# Fitting a nanobody to a DNA alkylation repair protein

A phenylalanine on one of the target's helices meets the starting nanobody where its framework and CDR2 lie side by side. Elsewhere, the site on this DNA alkylation repair protein mixes tryptophans, charged side chains and a stretch of loop.

Target: MNYQDIINKLESLSNPKNIKGMARFGITPKSKILGISIYNLRKIAKEIKKSSSVKTSEDLHAIAKKLWSSNIHEARILASFIEDPTKVTEKQLDQWVKDFDSWDIVDLVSELIAHTPHVIKKINEWANYEEPARNATQSVAGGEFVKRSAFSLIAELAWWDKKMTDKEFIDFFPLIKKAATDERNYVKKSVNWAIRNIGKRNKNLNKKAIKLSREIQKIDSKSARWTAANALRELTSEKIQTRLK

Starting nanobody: QVQLVESGGGLVQAGGSLRLSCAASRRTDDIYVMAWFRQAPGKEREFVAKIDFSRDTTTYGDSVKGRFTISRDNAEYLVYLQMDSLKPEDTAVYYCAASKRGWVLGFEEDFDYWGQGTQVTVSS

This is the structural model for those sequences.
């Protein structure tokens, strides 16, 4: 399947009823939206990777960049499914993160980014992201999603990664504590998500995440109080405590 | 191979309540999302509610919002659907579904595992 074959397939799967349903879940990107399920996008990604017209990971990288530039929401998600994490550059990530315009694409593309060699650097850069004043009108929603991406990456690593050490997760705590006062909904939710997933990895990280949550709870901020209370409710529960090793 | 088993269906009068449960028969440590769907006779299967275990979020279909509550048993991936203020329009076979993917919108094809369903009948 070449680029045009892929675009034609995506457009053939367009579903207006699904677009309406996605809007109900807060998925209203600026890009063109087709209403294609994640299941169908993953199925198409497998077809592309097995296609006889795709011979190398460099071919997948080229197709992924073209799909992203199409300005189609599902094509961008599909780009992240076919992309080779080892081919992803920092410049590419800096360009792609500016196009994040919905929480679903942030979380889905974070699966790709988590496997790149740049993930730790991008977590640090994006967790501290400050929207330039002269770009505020164009990037207001984008800045929220850039910062969400940092904490979505931490949450994904905490949930899936089997190799990272407790220390590597504890090293994110200053970023989490600083961001806990951000009142923007998608940042707040992702900061909370990151803490909870770290605290569910094992007993040591559970204790550390509870301690961090109690520190955050003391900050005079509505988002910090909500984030801490929500995290403490789960992480101190008997069921989580008895599951952890 | 996860098998989902629904229970708690039955006959109830309009305005009444029922609680459905869904249990996984084995290995649930890689399930991200569990959901309820329903299918009335002659209609397509419709999304009712989902719970995302990683994000700890719940989402409801418009027709049940405010009346139904999805929850989980924290010990296992055991999920409940509390159905209050039931209407004849809620009459359907209710299906439990589960996904290993961390991201689903509530489309049927997003779910990897399905129960056999339990009948709920609401009489006027």
């Amino acid at each position: 399947m070449n680029y045009q074959d892929i675009i034609n397939k995506l457009e053939s799967l367009s579903n207006p009823k699904n677009i309406k349903g996605m809007a109900r879940f807060g998925i209203t990107p600026k890009s063109k939206i087709l209403g294609i399920s994640i299941y169908n996008l993953r199925k198409i990604a497998k077809e592309i990777k097995k296609s006889s017209s795709v011979k190398t990971s460099e071919d997948l990288h080229a197709i992924a960049k073209k799909l992203w530039s199409s300005n189609i929401h599902e094509a961008r998600i599909l780009a992240s499914f076919i992309e080779d994490p080892t081919k992803v550059t920092e410049k590419q990530l800096d360009q792609w993160v500016k196009d994040f315009d919905s929480w679903d694409i942030v979380d889905l593309v974070s699966e790709l980014i988590a496997h790149t060699p740049h993930v730790i650097k991008k977590i640090n850069e994006w967790a501290n992201y400050e929207e330039p004043a002269r770009n505020a009108t164009q990037s207001v929603a984008g800045g929220e999603f850039v910062k969400r991406s940092a904490f979505s990456l931490i949450a994904e690593l905490a949930w899936w990664d089997k190799k990272m050490t407790d220390k590597e997760f504890i090293d994110f705590f200053p970023l989490i504590k600083k961001a806990a006062t951000d009142e923007r909904n998608y940042v707040k939710k992702s900061v909370n998500w990151a803490i909870r997933n770290i605290g569910k990895r094992n007993k040591n990280l559970n204790k550390k995440a509870i301690k961090l949550s109690r520190e955050i709870q003391k900050i005079d901020s509505k988002s910090a109080r909500w984030t801490a209370a929500n995290a403490l409710r789960e992480l101190t529960s008997e069921k989580i405590q008895t599951r952890l090793k | 191979q996860v098998q989902l088993v629904e229970s708690g269906g039955g006959l109830v009068q309009a305005g009444g309540s029922l609680r459905l449960s869904c249990a996984a028969s084995r290995r649930t440590d890689d399930i991200y999302v569990m959901a309820w769907f329903r299918q009335a006779p002659g209609k397509e299967r419709e999304f009712v509610a989902k719970i995302d275990f990683s994000r700890d979020t719940t989402t409801y279909g418009d027709s049940v919002k405010g009346r139904f509550t999805i929850s989980r048993d924290n010990a296992e991936y055991l999920v409940y659907l509390q159905m209050d203020s039931l209407k004849p329009e809620d009459t359907a076979v209710y299906y439990c579904a589960a996904s290993k993917r961390g991201w689903v919108l509530g489309f049927e094809e997003d779910f990897d595992y399905w129960g056999q369903g339990t009948q709920v009948t609401v009489s006027s």

Residues are numbered sequentially along each chain, without an antibody scheme. Every structure and binding outcome here is computed, and none is measured. Each variant is built on and compared with the template, the best design so far.

## 1. Ser54→Thr and Asp110→Asn

When Ser54→Thr and Asp110→Asn enter the template, predicted binding weakens. In CDR2, Ser54 packs on the target's Trp159 and hydrogen-bonds to Trp193, Arg196 and Asn197. In CDR3, Asp110 hydrogen-bonds to the backbone of target Tyr39.

The variant has no reliable placement. Threonine's extra methyl may crowd its neighbors, or neutral asparagine may hold the backbone less well. Neither mutation is kept.

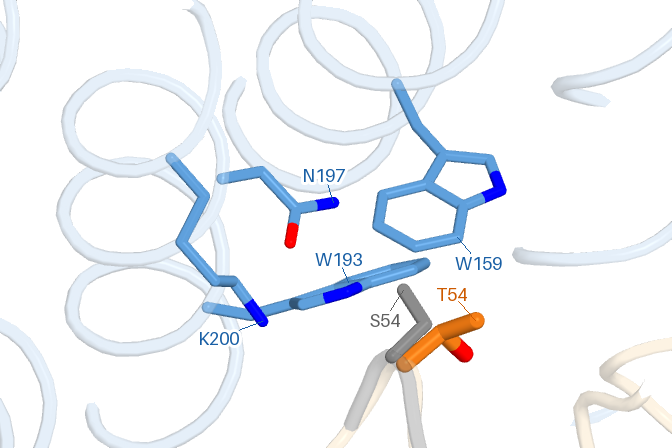
Ser54→Thr near target Trp159, Trp193 and Asn197, with the old side chain gray, the new one orange and target residues blue. In every panel, a dashed line is a polar contact in that particular model; the text follows the consensus of the predictions, so the two can differ.

## 2. Asp56→Glu and Phe107→Glu

Next come Asp56→Glu and Phe107→Glu, and the computed verdict is a loss. Asp56 in CDR2 only grazes target Arg196, while Phe107 in CDR3 packs against target Asn18, Met22 and Ser37.

No dependable complex emerges. Replacing a packed ring with a charge that prefers water is a plausible cause, though the mutations are not tested apart. The template stays.

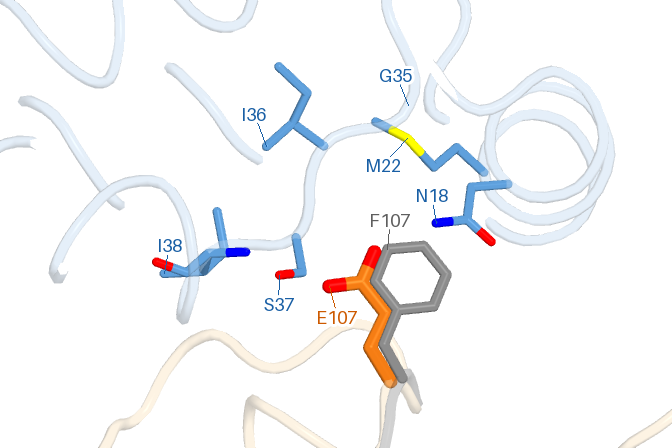
Phe107→Glu, laid onto the template's pose, near target Asn18, Met22 and Ser37.

## 3. Tyr32→Leu and Thr57→Ser

I'd call Tyr32→Leu with Thr57→Ser a predicted winner. Tyr32 in CDR1 hydrogen-bonds to target Glu156, Trp159 and Trp160 and packs on both tryptophans, whereas leucine keeps only the packing on Trp159. In CDR2, Thr57 has no lasting contact, and serine just brushes target Lys189.

The rest of CDR2 changes partners. Ser54 loses its bonds to target Trp193 and Asn197, but the backbones of Phe53 and Asp56 gain bonds to target Arg196 and Lys189 respectively, and Arg55 now packs on target Trp103. Smaller side chains may let this loop settle better. The pair becomes part of the template.

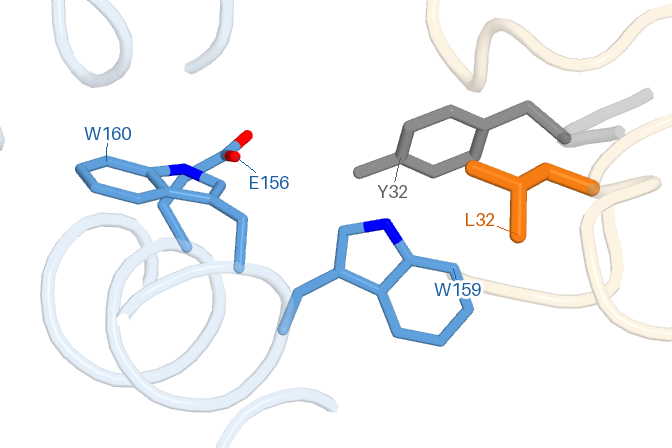
Tyr32→Leu beside target Glu156, Trp159 and Trp160.

## 4. Leu32→Tyr and Arg55→Ile

Between the template and the variant with Leu32→Tyr and Arg55→Ile, the better predicted binder is the template, by far. Leu32 rests on target Trp159. Arg55 packs on target Trp103 and forms a salt bridge with Asp107, despite the nearby positive charge of Arg148.

The variant cannot be placed with confidence. Since the starting design accommodates Tyr32, suspicion falls on isoleucine, which lacks arginine's reach and charge, but this remains an inference.

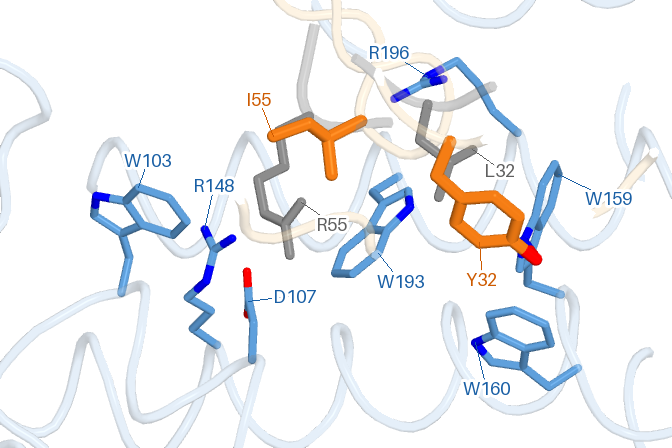
Arg55→Ile and Leu32→Tyr among target Trp103, Asp107, Arg148, Trp159 and Trp160.

## 5. Phe53→Trp and Glu109→Ser

Introducing Phe53→Trp and Glu109→Ser sharply weakens predicted binding. Phe53 in CDR2 bonds to target Arg196 through its backbone. Glu109 in CDR3 hydrogen-bonds to target Ser37 and packs on Ser37 and Tyr39.

How the variant would sit is uncertain. A larger ring could displace CDR2, and serine may be too short to lie along Tyr39. Both are dropped.

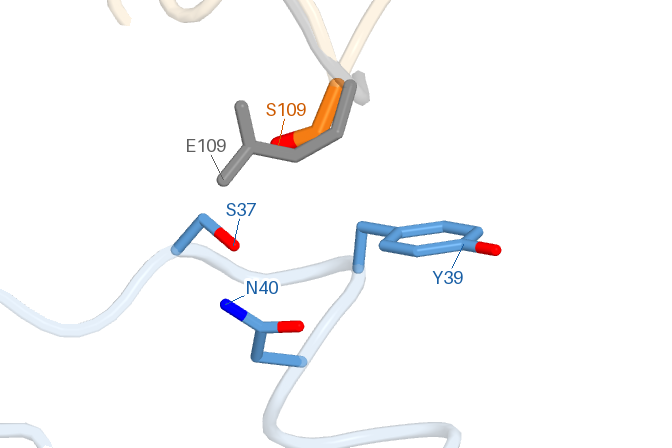
Glu109→Ser, laid onto the template's pose, beside target Ser37, Tyr39 and Asn40.

## 6. Trp103→Ile, Leu105→Ala and Phe107→Met

For Trp103→Ile, Leu105→Ala and Phe107→Met, all in CDR3, the computed verdict is a large gain. The binder's Trp103 packs on target Asp107, Leu108 and Glu111; isoleucine trades Glu111 for the target's own Trp103. Leu105 lies on target Ile27 and Trp103, while alanine lies on Met22. Met107 keeps phenylalanine's partners, target Asn18, Met22 and Ser37, and adds Ile36.

Nearby, Asp110 gains a bond to the backbone of target Ile38. In the framework, Tyr77 replaces Glu76 against target Lys239. Slimmer nonpolar side chains may let CDR3 fit more closely, though no single mutation can take the credit. This variant is the new template.

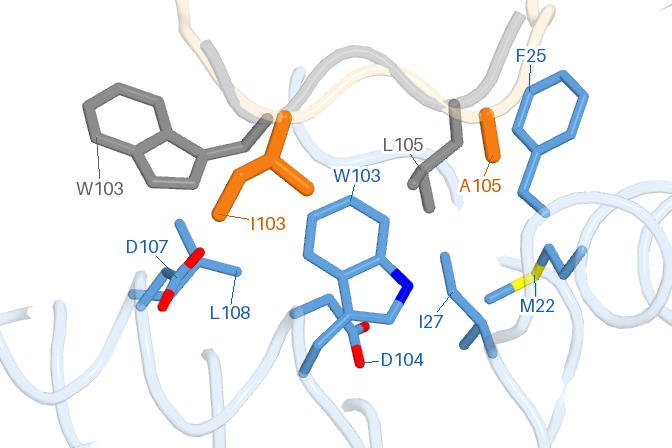
Trp103→Ile and Leu105→Ala against target Met22, Ile27, Trp103, Asp107 and Leu108.

## 7. Ala105→Tyr

I'd call Ala105→Tyr neutral for predicted binding. Alanine touches only target Met22, while tyrosine also packs on Ile27, Ile38 and Asp104 and hydrogen-bonds to Asp104. Meanwhile, Asp29 in CDR1 stops packing on target Arg243.

There appears to be room for a ring, but the added contacts bring no net benefit. The template keeps alanine.

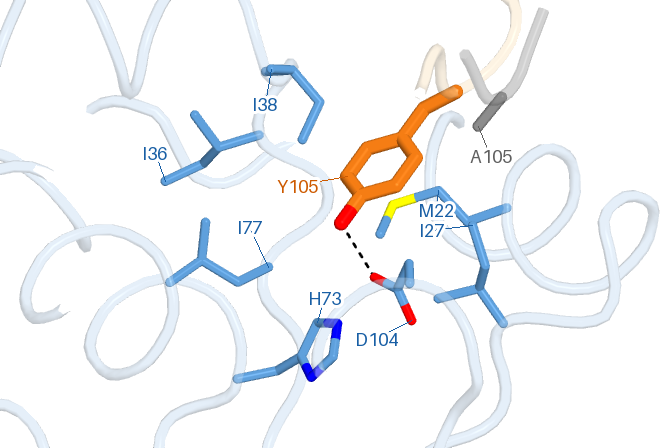
Ala105→Tyr among target Met22, Ile27, Ile38 and Asp104.

## 8. Glu109→Gln

Of the template and the Glu109→Gln variant, the template is expected to bind better. Glutamine preserves glutamate's hydrogen bond to target Ser37 and its packing on Ser37 and Tyr39, and even adds a bond to Asn40.

These contacts do not explain the decline. The side chains are similar in shape, so the lost negative charge may matter. Glu109 stays.

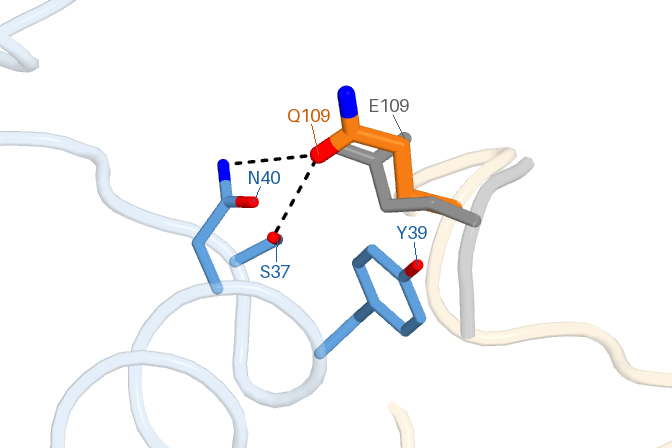
Glu109→Gln beside target Ser37, Tyr39 and Asn40.

## 9. Thr28→Ser, Asp29→Phe and Glu109→Arg

With Thr28→Ser, Asp29→Phe and Glu109→Arg in place, predicted binding falls steeply. In CDR1, Thr28 skims target Lys239 and Asp29 forms a salt bridge with target Arg243. Glu109 lies on target Ser37 and Tyr39.

The model finds no convincing arrangement. Phenylalanine cannot form the salt bridge, and arginine reverses a charge whose removal is already unfavorable in variant 8. Either could contribute, and the template is unchanged.

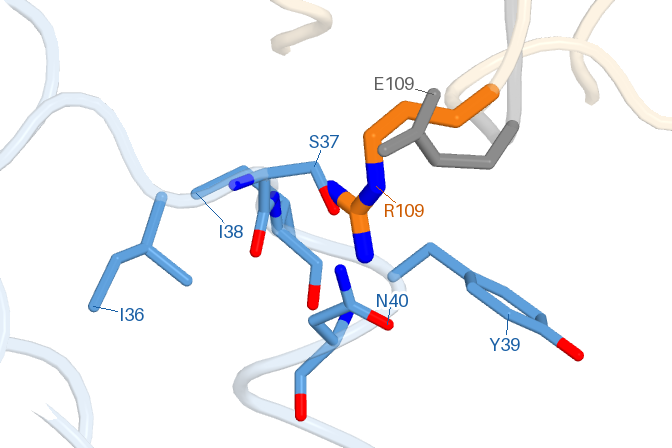
Glu109→Arg, laid onto the template's pose, along target Ile36 to Asn40.

## 10. Arg55→Tyr, Asp56→Ser and Arg101→Glu

The computed verdict on Arg55→Tyr, Asp56→Ser and Arg101→Glu is a large loss. In this template, Arg55 packs on target Trp103 and Trp193 and pairs with Asp107. Asp56 hydrogen-bonds to target Asn230 and, through its backbone, Lys189. Arg101 in CDR3 lies against the like-charged target Arg42.

Glutamate might seem a better partner for Arg42, yet the variant has no trustworthy pose. As in variant 4, losing Arg55 is a possible cause that is not isolated. Nothing carries forward.

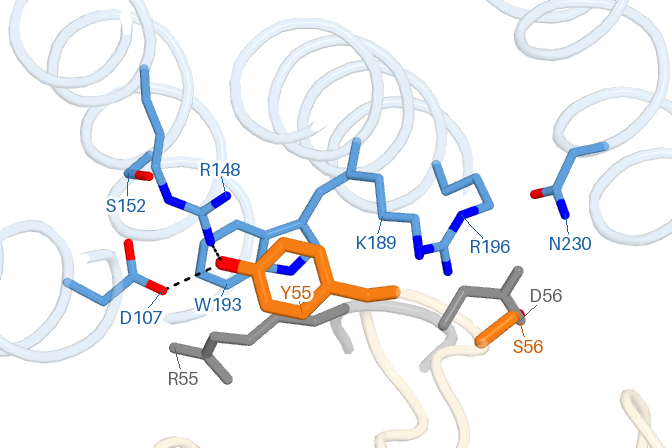
Arg55→Tyr and Asp56→Ser near target Asp107, Arg148, Lys189, Trp193 and Asn230.

## 11. Ile103→Lys

I'd call Ile103→Lys a heavy loser in the prediction. Isoleucine packs on target Trp103, Asp107 and Leu108, whereas lysine only skims Ile38 and Leu108. The binder's Asp29 also loses its packing on target Arg243.

Lysine forms no salt bridge, despite the target's nearby aspartates. This spot seems to reward nonpolar packing, which both tryptophan and isoleucine supply. Ile103 stays.

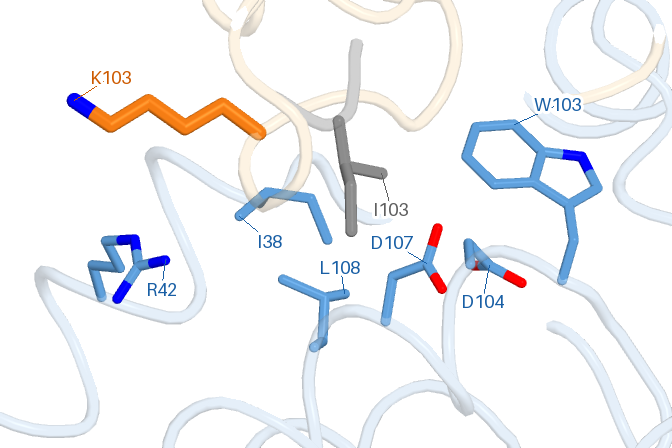
Ile103→Lys near target Ile38, Trp103, Asp104, Asp107 and Leu108.

## 12. Asp110→Leu

Comparing the template with the Asp110→Leu variant, the prediction strongly favors the template. Aspartate hydrogen-bonds to the backbone of target Ile38 and Tyr39, which leucine's side chain cannot do, and the variant's placement becomes unreliable.

Asp110 therefore looks like an anchor and is retained. A carboxylate is a strong acceptor for backbone NH groups, which also fits the decline seen with asparagine in variant 1.

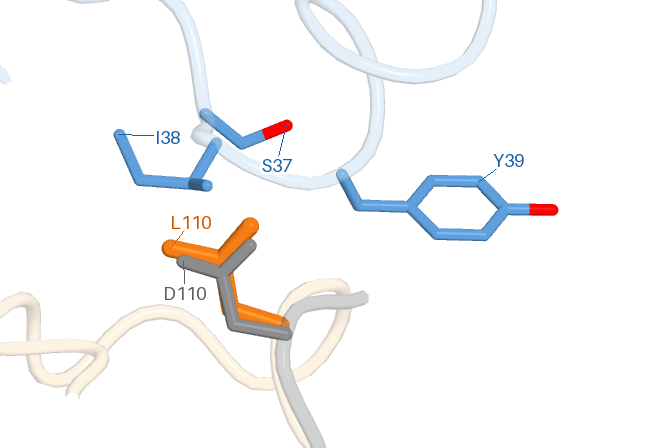
Asp110→Leu, laid onto the template's pose, beside target Ser37, Ile38 and Tyr39.

## 13. Asp56→Trp

When Asp56→Trp is introduced, modelled binding weakens. The backbone bond to target Lys189 survives, but the hydrogen bond to Asn230 gives way to packing on Trp226 and Asn230.

The new aromatic contact apparently does not repay the loss of a short, charged hydrogen-bonding group. The template keeps Asp56.

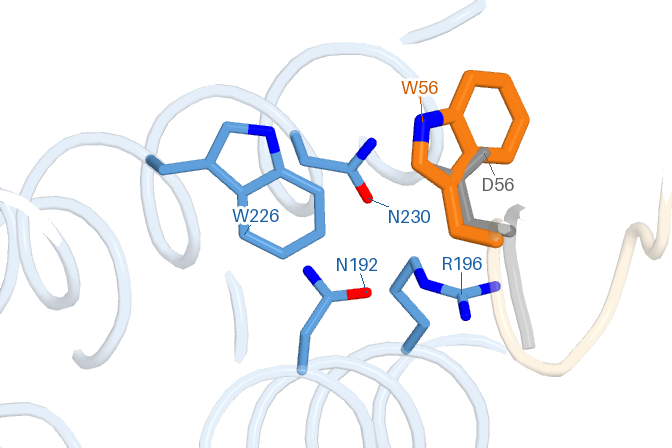
Asp56→Trp near target Arg196, Trp226 and Asn230.

## 14. Ala105→Arg and Gly106→Ser

For Ala105→Arg with Gly106→Ser, the computed verdict is a substantial loss. Where alanine touches only target Met22, arginine adds packing on Ile27 and Ile38, a bond to the Ile36 backbone, and salt bridges with Glu74 and Asp104. Gly106 grazes target Phe25, while serine packs on Gly21 and Phe25. Elsewhere, the binder's Asp62 gains packing on target Arg24, and Arg101 loses it on target Arg42.

The richer contacts do not account for the result. Size at 105 is an unlikely cause, since tyrosine fits. Burying a charge may be costly, or CDR3 may need glycine's flexibility. Neither mutation is kept.

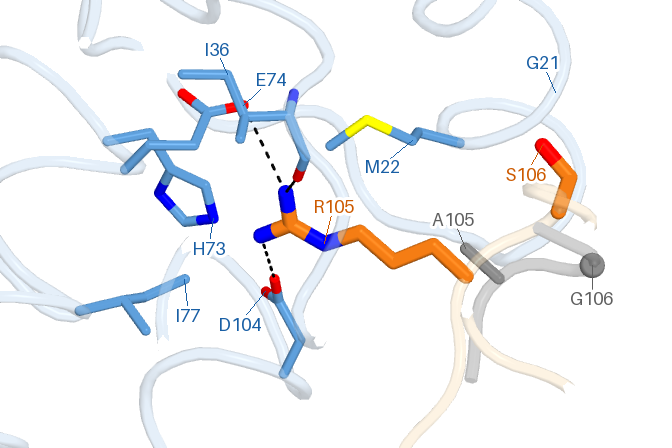
Ala105→Arg and Gly106→Ser among target Gly21, Met22, Ile36, Glu74 and Asp104.

## 15. Lys50→Ser

I'd call Lys50→Ser a winner for predicted binding. Both side chains pack on target Phe25 from CDR2. Elsewhere, Arg101 loses its packing on target Arg42, and Glu109 its hydrogen bond to target Ser37.

No new contact explains the gain. Removing a long, charged side chain beside the nonpolar ring may ease crowding or the cost of shedding water. Ser50 joins the template.

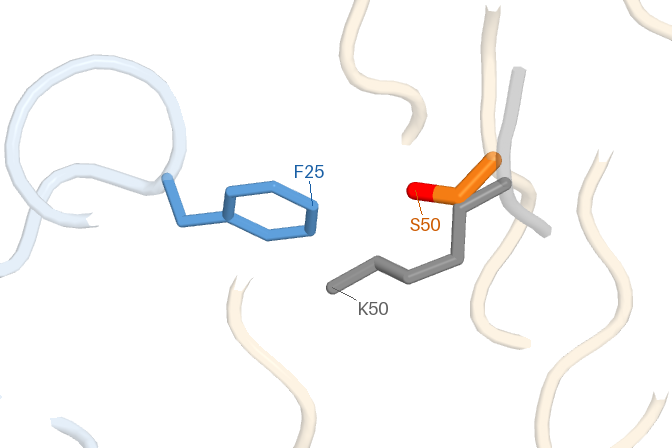
Lys50→Ser beside target Phe25.

## The resulting design

Variant 15 is the best overall, with a confidently modelled interface and far better predicted binding than the start. It carries Tyr32→Leu, Lys50→Ser, Thr57→Ser, Trp103→Ile, Leu105→Ala and Phe107→Met.

Final nanobody: QVQLVESGGGLVQAGGSLRLSCAASRRTDDILVMAWFRQAPGKEREFVASIDFSRDSTTYGDSVKGRFTISRDNAEYLVYLQMDSLKPEDTAVYYCAASKRGIVAGMEEDFDYWGQGTQVTVSS

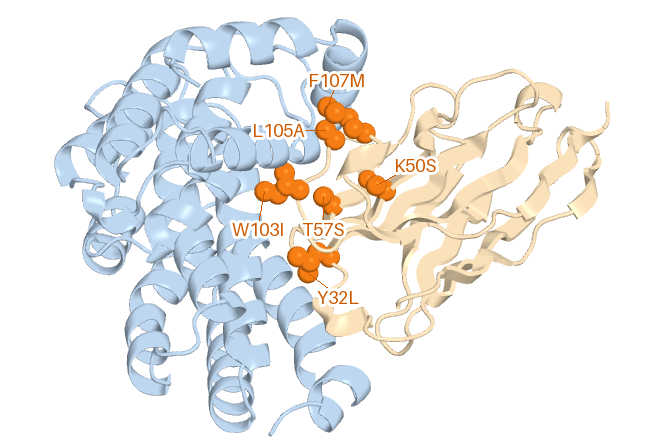
The final complex, with the target pale blue, the binder pale orange and side chains that differ from the start as orange spheres.

## What this target wants

The predictions favor modest nonpolar side chains in CDR3: Ile103 against target Trp103 and Leu108, and Ala105 and Met107 around target Met22. Position 105 also accepts tyrosine, without benefit. Target Phe25 is best met by a small residue at 50, alongside the binder's Phe47 and Thr59.

They also favor keeping the polar anchors. Asp110 holds the backbone of target Ile38 and Tyr39, with acidic Glu109 beside it, and Asp56 bonds to target Asn230. Arg55 pairs with target Asp107 and Asp29 with target Arg243, although both are only tested alongside other mutations.

The predictions argue against lysine at 103, leucine at 110, tryptophan at 56 and removing the charge at 109. Extra contacts alone are a poor guide here, since several variants add them with no computed gain.